# Reading substitutions in a phosphatase minibinder

The target is low molecular weight phosphotyrosine protein phosphatase from Neoptera.

Target sequence: MLFCCVCEVHSNICRSPIAEGVFRKVVNDLNKGDLWDIDSAAIGGWHVGNPPDWRALDTMKKHNVPYDNTARQITKDDFNYYDYIFGMDEENMKSLNSKAPKGSKAKLLLFGNFDPEGDRIIRDPYYDSDSAGFEKCYHQSVRCSKGFLQQIEKGNV

Starting binder sequence: SRELIIKSISNHIIHASILLAVVLLKKKGNDKGIEKIKKLVEGEDPRLDKEIKKISEMNNEKEIDKKIKKVKDILSNAIKYLKEVL

In silico complex, binder last:
Amino acid sequence: MLFCCVCEVHSNICRSPIAEGVFRKVVNDLNKGDLWDIDSAAIGGWHVGNPPDWRALDTMKKHNVPYDNTARQITKDDFNYYDYIFGMDEENMKSLNSKAPKGSKAKLLLFGNFDPEGDRIIRDPYYDSDSAGFEKCYHQSVRCSKGFLQQIEKGNV
Amino acid sequence: SRELIIKSISNHIIHASILLAVVLLKKKGNDKGIEKIKKLVEGEDPRLDKEIKKISEMNNEKEIDKKIKKVKDILSNAIKYLKEVL
Repeated sequence: MLFCCVCEVHSNICRSPIAEGVFRKVVNDLNKGDLWDIDSAAIGGWHVGNPPDWRALDTMKKHNVPYDNTARQITKDDFNYYDYIFGMDEENMKSLNSKAPKGSKAKLLLFGNFDPEGDRIIRDPYYDSDSAGFEKCYHQSVRCSKGFLQQIEKGNV
Repeated sequence: SRELIIKSISNHIIHASILLAVVLLKKKGNDKGIEKIKKLVEGEDPRLDKEIKKISEMNNEKEIDKKIKKVKDILSNAIKYLKEVL
């Protein structure tokens, strides 16, 4: 069994719920859901207990992505529990590397590195005027989830 | 829950209203007004803090006008969605 957490710095209400929900759906659609324990979190605690942003929920519903989690804050223990922790952008990666305990288990990876289209950054859409940034995050998350699983199968990660 | 979603949209509307006030003050060159708002809301949400800082550092009238339009659109669309949820 492999353990994966999608993390963002500021909140666990926009990008990371979409990435979590999409990754879980992708592994389930491949009949591999029992091989993965999947979660998401934020480094900051400002939104703990809150549901995802209404635009994230709407986007997931439109694409038949089940999701019923609320925001949580990452802990030091998460870095030893998870095999992989993804950041959504370079600021996330900087913060994850700063927070990780020395010698911790988790591989800290930029999720967008697994996008075969090369769109490496999953941008924070919180202050967008519409839902287009959330829709883009969904499509990036689908590509990155599939790309990551292919790299797992090849033994590259 | 539906109630937590309404609270989330309402908080977003409050943040967009604060940003509109900040960018209008920036257009008028009222840096002291911006600093007062920044101190009043500091620490509530790091995304809000970051966005206020970006506006305070703008130095192009066209950039400021573009931001005003964008913030007005954020506010209008959030209100529209709140009406659909209610």

All structures and changes in binding described here are a computer model's predictions, not measurements.

## Helices 1 and 4

What happens when the binder takes Leu4 to Met in helix 1, along with Tyr81 to Arg and Lys83 to Glu in helix 4? Computed binding goes up, and this mutant becomes the incumbent, the design on which further substitutions are made.

Arg81 lies against target Trp54 as the tyrosine did, and its positive charge adds a salt bridge to target Asp58. Met4 inherits leucine's contact with target Pro51, while position 83 stays off the interface. Elsewhere, binder Lys7 and Ser8 engage the target loop from Pro51 to Asp53, and binder Lys50 loses its salt bridge to target Glu91. The new charge pair at Arg81 is a plausible contributor, but the substitutions cannot be credited separately.

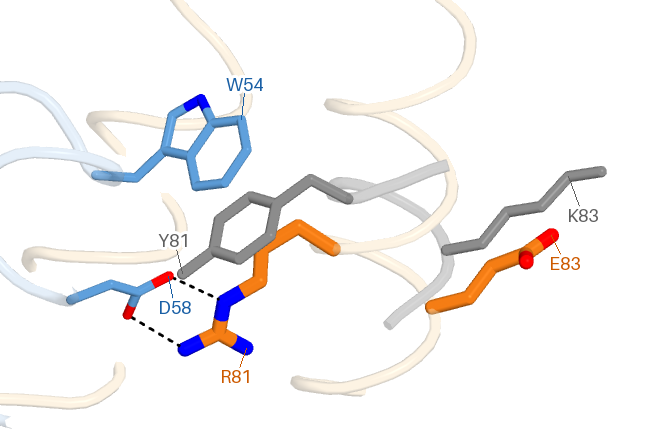
Tyr81 to Arg and Lys83 to Glu, with old side chains in gray, new ones in orange, and target Trp54 and Asp58 in blue. These views use one predicted model apiece and draw its polar contacts as dashes; the text goes by what most predictions agree on, which may be fewer bonds.

Does Asn11 to Leu, in helix 1, make a difference? It is predicted to be harmless but no help, so the incumbent stays. The polar amide and its hydrophobic replacement both merely graze target Asn50. Binder Lys50 regains its salt bridge to target Glu91, without evident benefit.

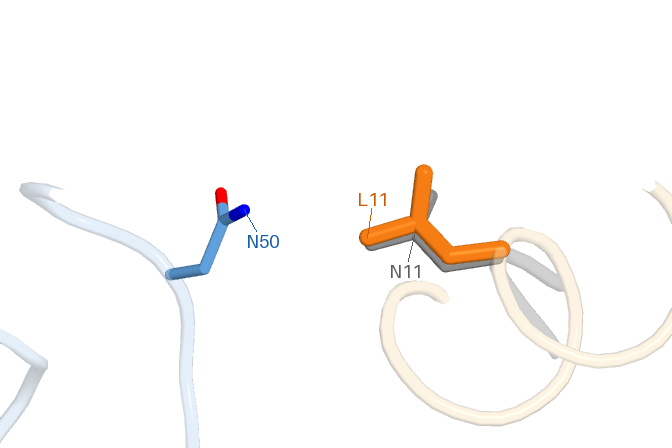
Asn11 to Leu, shown with target Asn50.

How about Asn11 to Ser? Computed binding again holds about level, and Asn11 remains. The shorter serine has no lasting contact with the target, though salt bridges appear from binder Arg47 to target Glu8 and from binder Lys50 to target Glu91. Both mutants suggest that position 11 is too peripheral for its chemistry to matter much.

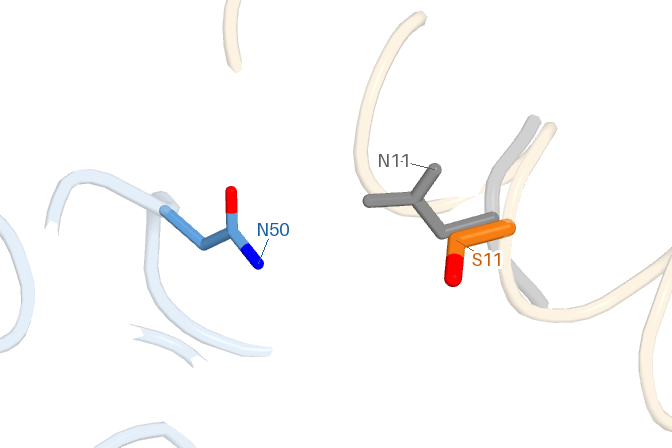
Asn11 to Ser, shown with target Asn50.

What does the neighboring substitution His12 to Asp do? It is expected neither to help nor to hurt, and is not kept. The histidine hydrogen-bonds to target Trp54 and Arg55 and rests against target Tyr126. Aspartate forms a salt bridge with that arginine and hydrogen bonds with both aromatic residues, while binder His15 gains a hydrogen bond to target Tyr127. However, the new negative charge sits near target Asp53, and repulsion may cancel the gains.

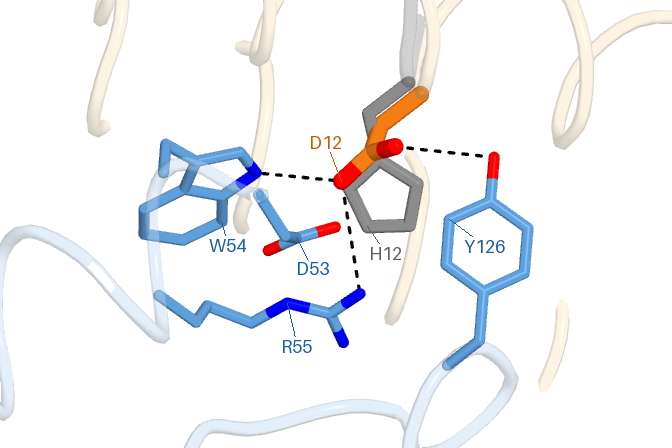
His12 to Asp among target Asp53, Trp54, Arg55 and Tyr126.

One turn along helix 1, what comes of Ala16 to Ile? Computed binding goes up sharply, making this mutant the incumbent. Alanine has no consistent contact with the target, whereas isoleucine reaches target Tyr127. Binder His15 also settles against that tyrosine and hydrogen-bonds to it, and a backbone hydrogen bond with the tyrosine passes from binder Leu48 to Arg47. The larger hydrophobic side chain probably fills a gap beside the ring and helps its neighbors fit around it.

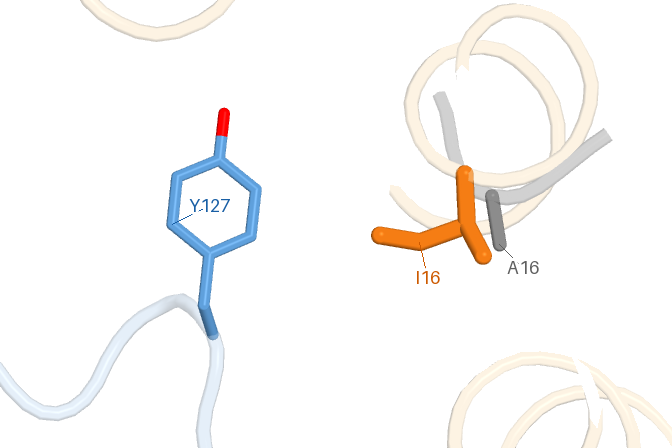
Ala16 to Ile, shown with target Tyr127.

## Around the target's paired tyrosines

How does the binder respond to Arg47 to Gln, in helix 3? The substitution is predicted to be very harmful, and arginine stays. Glutamine preserves the contacts with target His10, Tyr126 and Tyr127, including the backbone hydrogen bond. But it loses the hydrogen bond to target Ser11, and the salt bridge with target Asp124 becomes an ordinary hydrogen bond. This site seems to need arginine's charge and reach as well as its bulk.

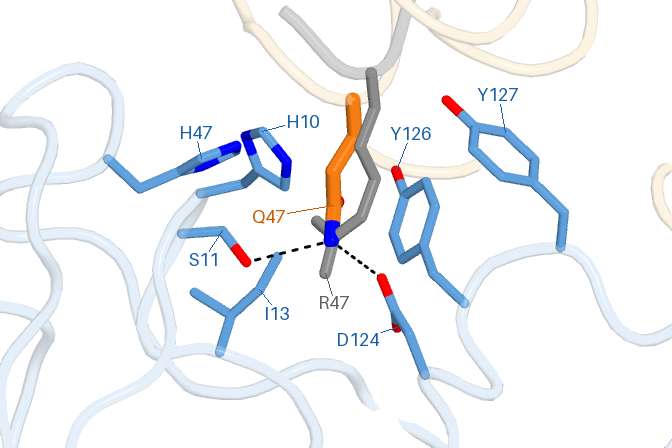
Arg47 to Gln, with target residues including His10, Ser11, Asp124, Tyr126 and Tyr127.

What follows from His15 to Met, in helix 1? Computed binding goes down steeply, so the incumbent stands. Histidine nestles against target Tyr126 and Tyr127 and hydrogen-bonds to both, while methionine only brushes Tyr126. A flexible, largely nonpolar chain apparently cannot replace a compact ring that offers both a flat surface and polar nitrogens.

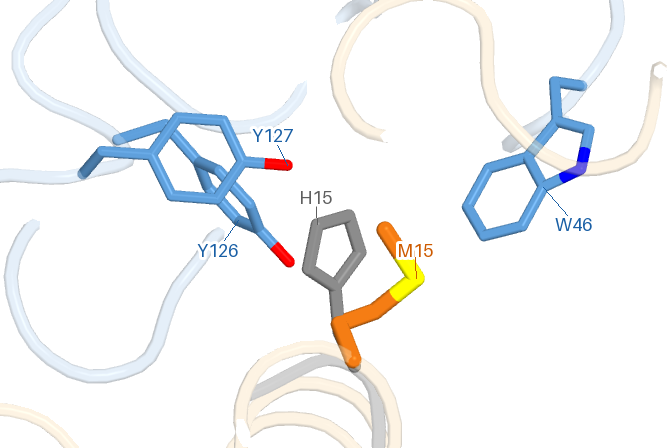
His15 to Met, shown with target Trp46, Tyr126 and Tyr127.

## The binder's loop and the rim

Does reversing a charge with Asp45 to Arg, in the loop before helix 3, matter? The predicted effect is about neutral, and Asp45 is retained. Its hydrogen bond to target His47 gives way to glancing contact with target Trp46 and His47, and binder His12 loses its hydrogen bonds to target Trp54 and Arg55. Some hydrogen bonds, it seems, can go at little net cost.

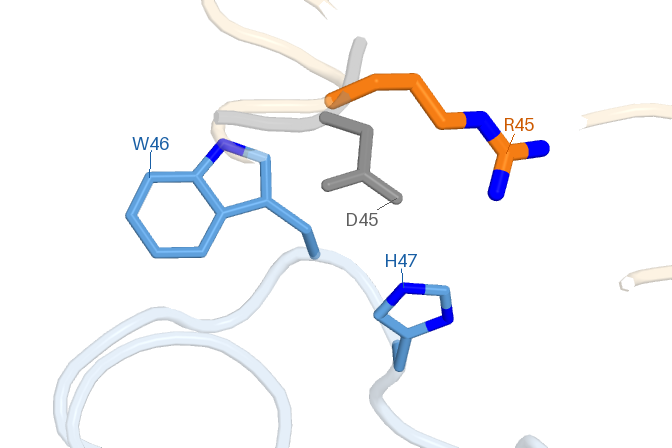
Asp45 to Arg, shown with target Trp46 and His47.

What of Ser10 to Lys in helix 1, paired with Glu44 to Gln in the loop? The pair is predicted to be helpful, and both enter the incumbent. The contacts do not explain why: position 10 makes no regular contact before or after, and position 44 only skims target Trp46 in either form. The binder's net charge shifts in the positive direction, but any role for that is conjecture.

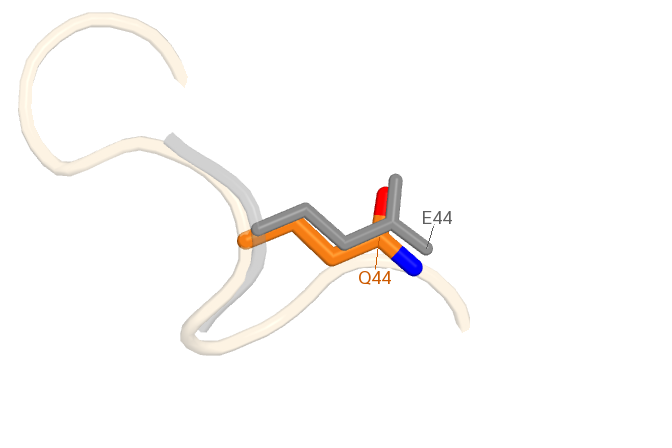
Glu44 to Gln, with no target residue near enough to be drawn.

## The helices facing target Trp54 and Tyr127

How does helix 1 fare with Lys7 to Ile, Ile9 to Leu and His15 to Tyr? Together they are expected to hurt badly, and none is kept. Positions 7 and 9 still meet target Pro51 and Trp54, respectively. Tyr15 touches both target tyrosines but lacks histidine's hydrogen bond to Tyr126.

Although binder Met4 gains contact with target Asp68, binder Ile16 and Ile74 part from target Tyr127, and binder Ile5 from target Trp54. The bigger ring at position 15 may disturb the surrounding fit, though its effect is not isolated.

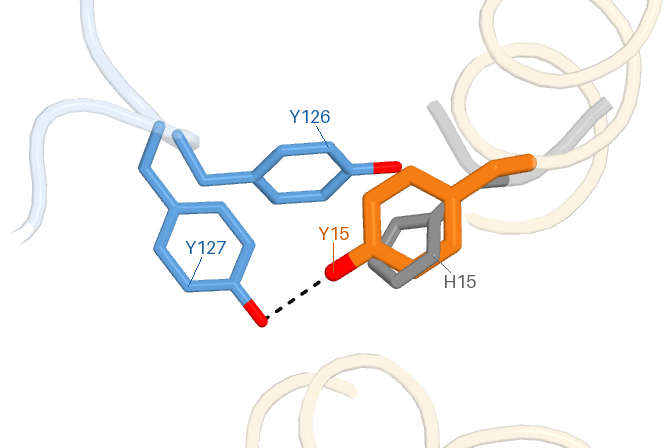
His15 to Tyr, shown with target Tyr126 and Tyr127.

What if Ser8 to Trp in helix 1 accompanies Glu51 to Ser in helix 3? Computed binding falls a long way, and the mutant is set aside. In the incumbent, Ser8 lies close against target Asp53 and Trp54 and hydrogen-bonds to the backbone of target Pro52 and Trp54, while Glu51 leans on target Tyr127. The mutant cannot be placed reliably on the target, so its contacts are unknown. Tryptophan may be too large for serine's niche, but shortening residue 51 could also matter.

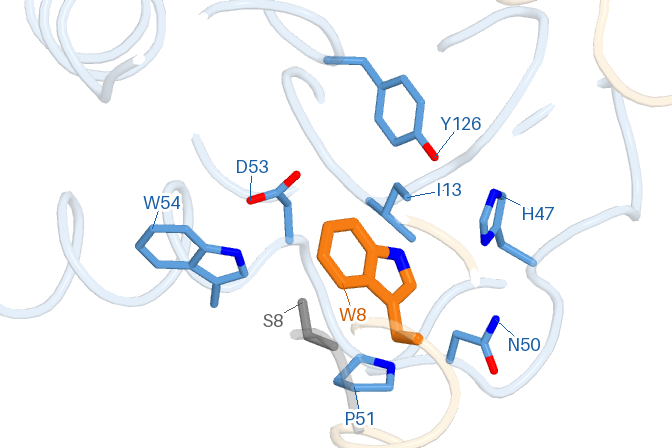
Ser8 to Trp, with target residues including Asn50, Pro51, Asp53 and Trp54.

Where do Ile5 to Leu and Ile16 to Ala in helix 1, plus Arg81 to Lys in helix 4, lead? This combination is predicted to be strongly harmful and is dropped. Leu5 keeps target Trp54 but loses target Leu57, while Lys81 reproduces arginine's contacts with target Trp54 and Asp58. Ala16 no longer reaches target Tyr127, and binder His15 stops resting against that residue, although binder Leu48 recovers its backbone bond to it. Undoing the substitution tested alone at position 16 probably accounts for much of the loss.

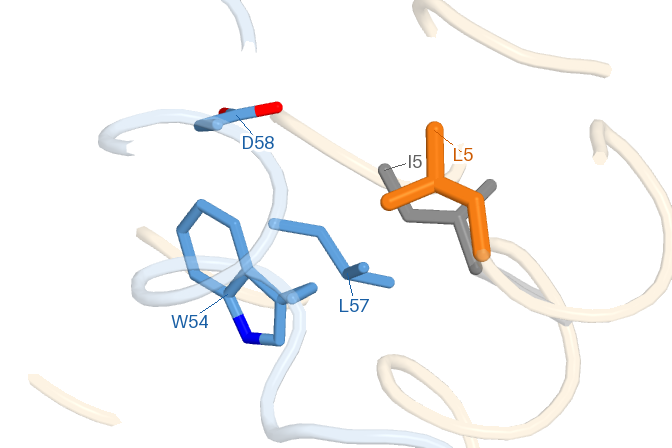
Ile5 to Leu, shown with target Trp54, Leu57 and Asp58.

What results from Met4 to Trp, Ile5 to Leu and His15 to Gln, all in helix 1? Computed binding goes down, leaving the incumbent in place. Trp4 extends beyond target Pro51 to Pro52, Asp68, Asn69 and Thr70, and Leu5 here holds both target Trp54 and Leu57. Gln15 still hydrogen-bonds to both target tyrosines but lies against only Tyr126.

Target Tyr127 also loses binder Ile74, and its backbone bond shifts from binder Arg47 to Leu48. A looser fit there may outweigh the wider contact at position 4.

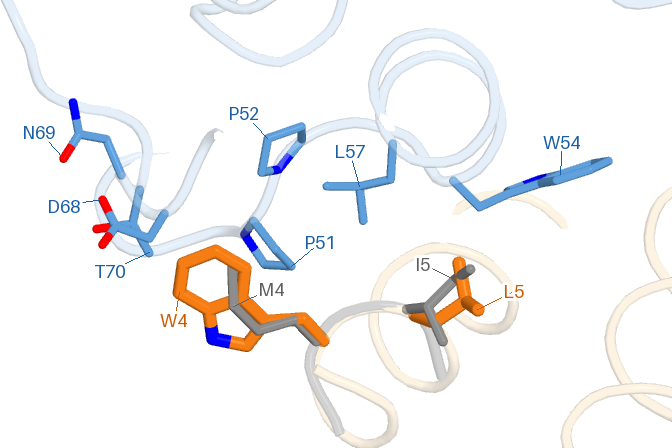
Met4 to Trp and Ile5 to Leu, with target Pro51, Pro52, Trp54, Leu57, Asp68, Asn69 and Thr70.

And if His15 to Gln is paired with Arg81 to Lys? The pair is expected to hurt a great deal, so neither is adopted. Lys81 retains the contact with target Trp54 and the salt bridge to target Asp58. Gln15 again keeps its hydrogen bonds without fitting snugly against target Tyr127, and binder Ile5 comes away from target Trp54 and Leu57. Hydrogen bonding alone may be insufficient at position 15, though glutamine is never tested by itself.

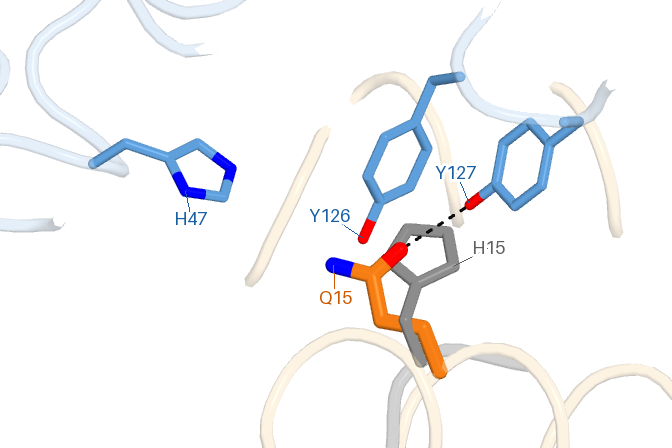
His15 to Gln, shown with target His47, Tyr126 and Tyr127.

What is the effect of Ile74 to Leu, in helix 4? A large drop in computed binding follows, and isoleucine stays. Both isomers touch target Tyr127, Asp128 and Ser129, and the mutant even adds a backbone hydrogen bond between binder Gly43 and target Trp46. The contacts leave the loss unexplained, though isoleucine's branch near the backbone may suit this surface better.

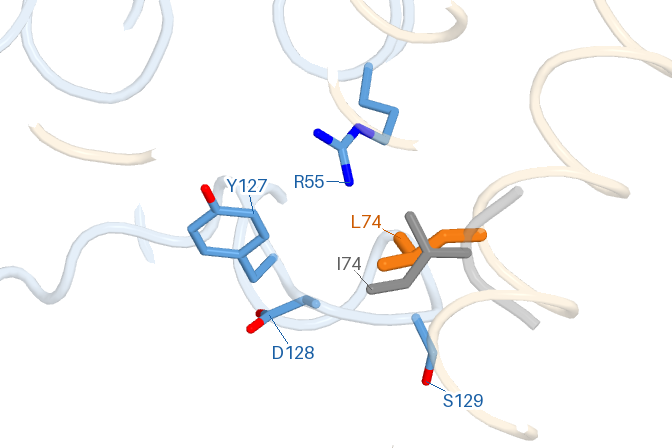
Ile74 to Leu, with target Arg55, Tyr127, Asp128 and Ser129.

How does Leu19 to Lys, in helix 1, turn out? It is predicted to be very harmful and is not carried forward. Lysine still meets target Tyr127, as leucine does, but binder Ile74 loses its contact with that residue. A charged group probably sits poorly among the hydrophobic side chains gathered around the ring.

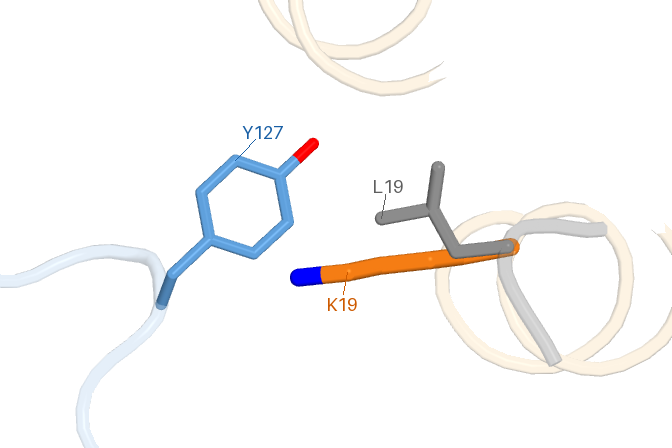
Leu19 to Lys, shown with target Tyr127.

## The whole interface

The best design carries Leu4 to Met, Ser10 to Lys, Ala16 to Ile, Glu44 to Gln, Tyr81 to Arg and Lys83 to Glu. Its computed binding is far better than the starting design's, and its interface is predicted with confidence.

Final binder sequence: SREMIIKSIKNHIIHISILLAVVLLKKKGNDKGIEKIKKLVEGQDPRLDKEIKKISEMNNEKEIDKKIKKVKDILSNAIKRLEEVL

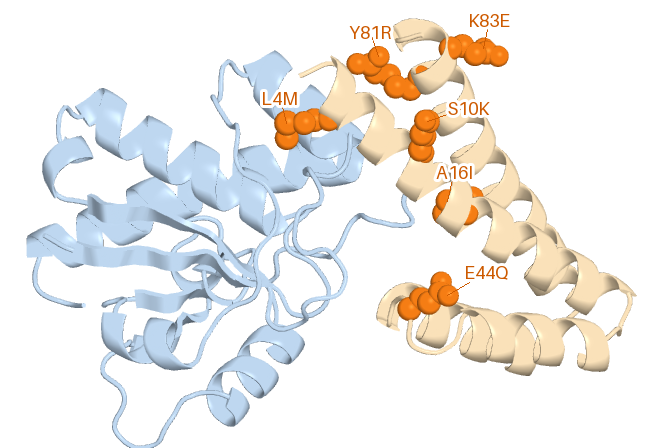
The final complex, with the target in pale blue, the binder in pale orange, and side chains that differ from the start as orange spheres.

Above all, the predictions favor a close fit around target Tyr126 and Tyr127. On the binder, that means hydrophobic Ile16, Leu19 and Ile74, a compact hydrogen-bonding ring at His15, and a long, positive Arg47 that reaches target Asp124 and Ser11. Around target Trp54, the favored binder has hydrophobic Ile5 and Ile9, a small polar Ser8, and Arg81 paired with target Asp58, although the evidence for these comes only from combined substitutions.

Binder positions 11, 12 and 45 tolerate the replacements tried. The predictions argue against shrinking residue 16, neutralizing 47, putting lysine at 19, replacing His15 or, less certainly, enlarging 8. Beside target Tyr127, even exchanging binder Ile74 for leucine is expected to hurt badly.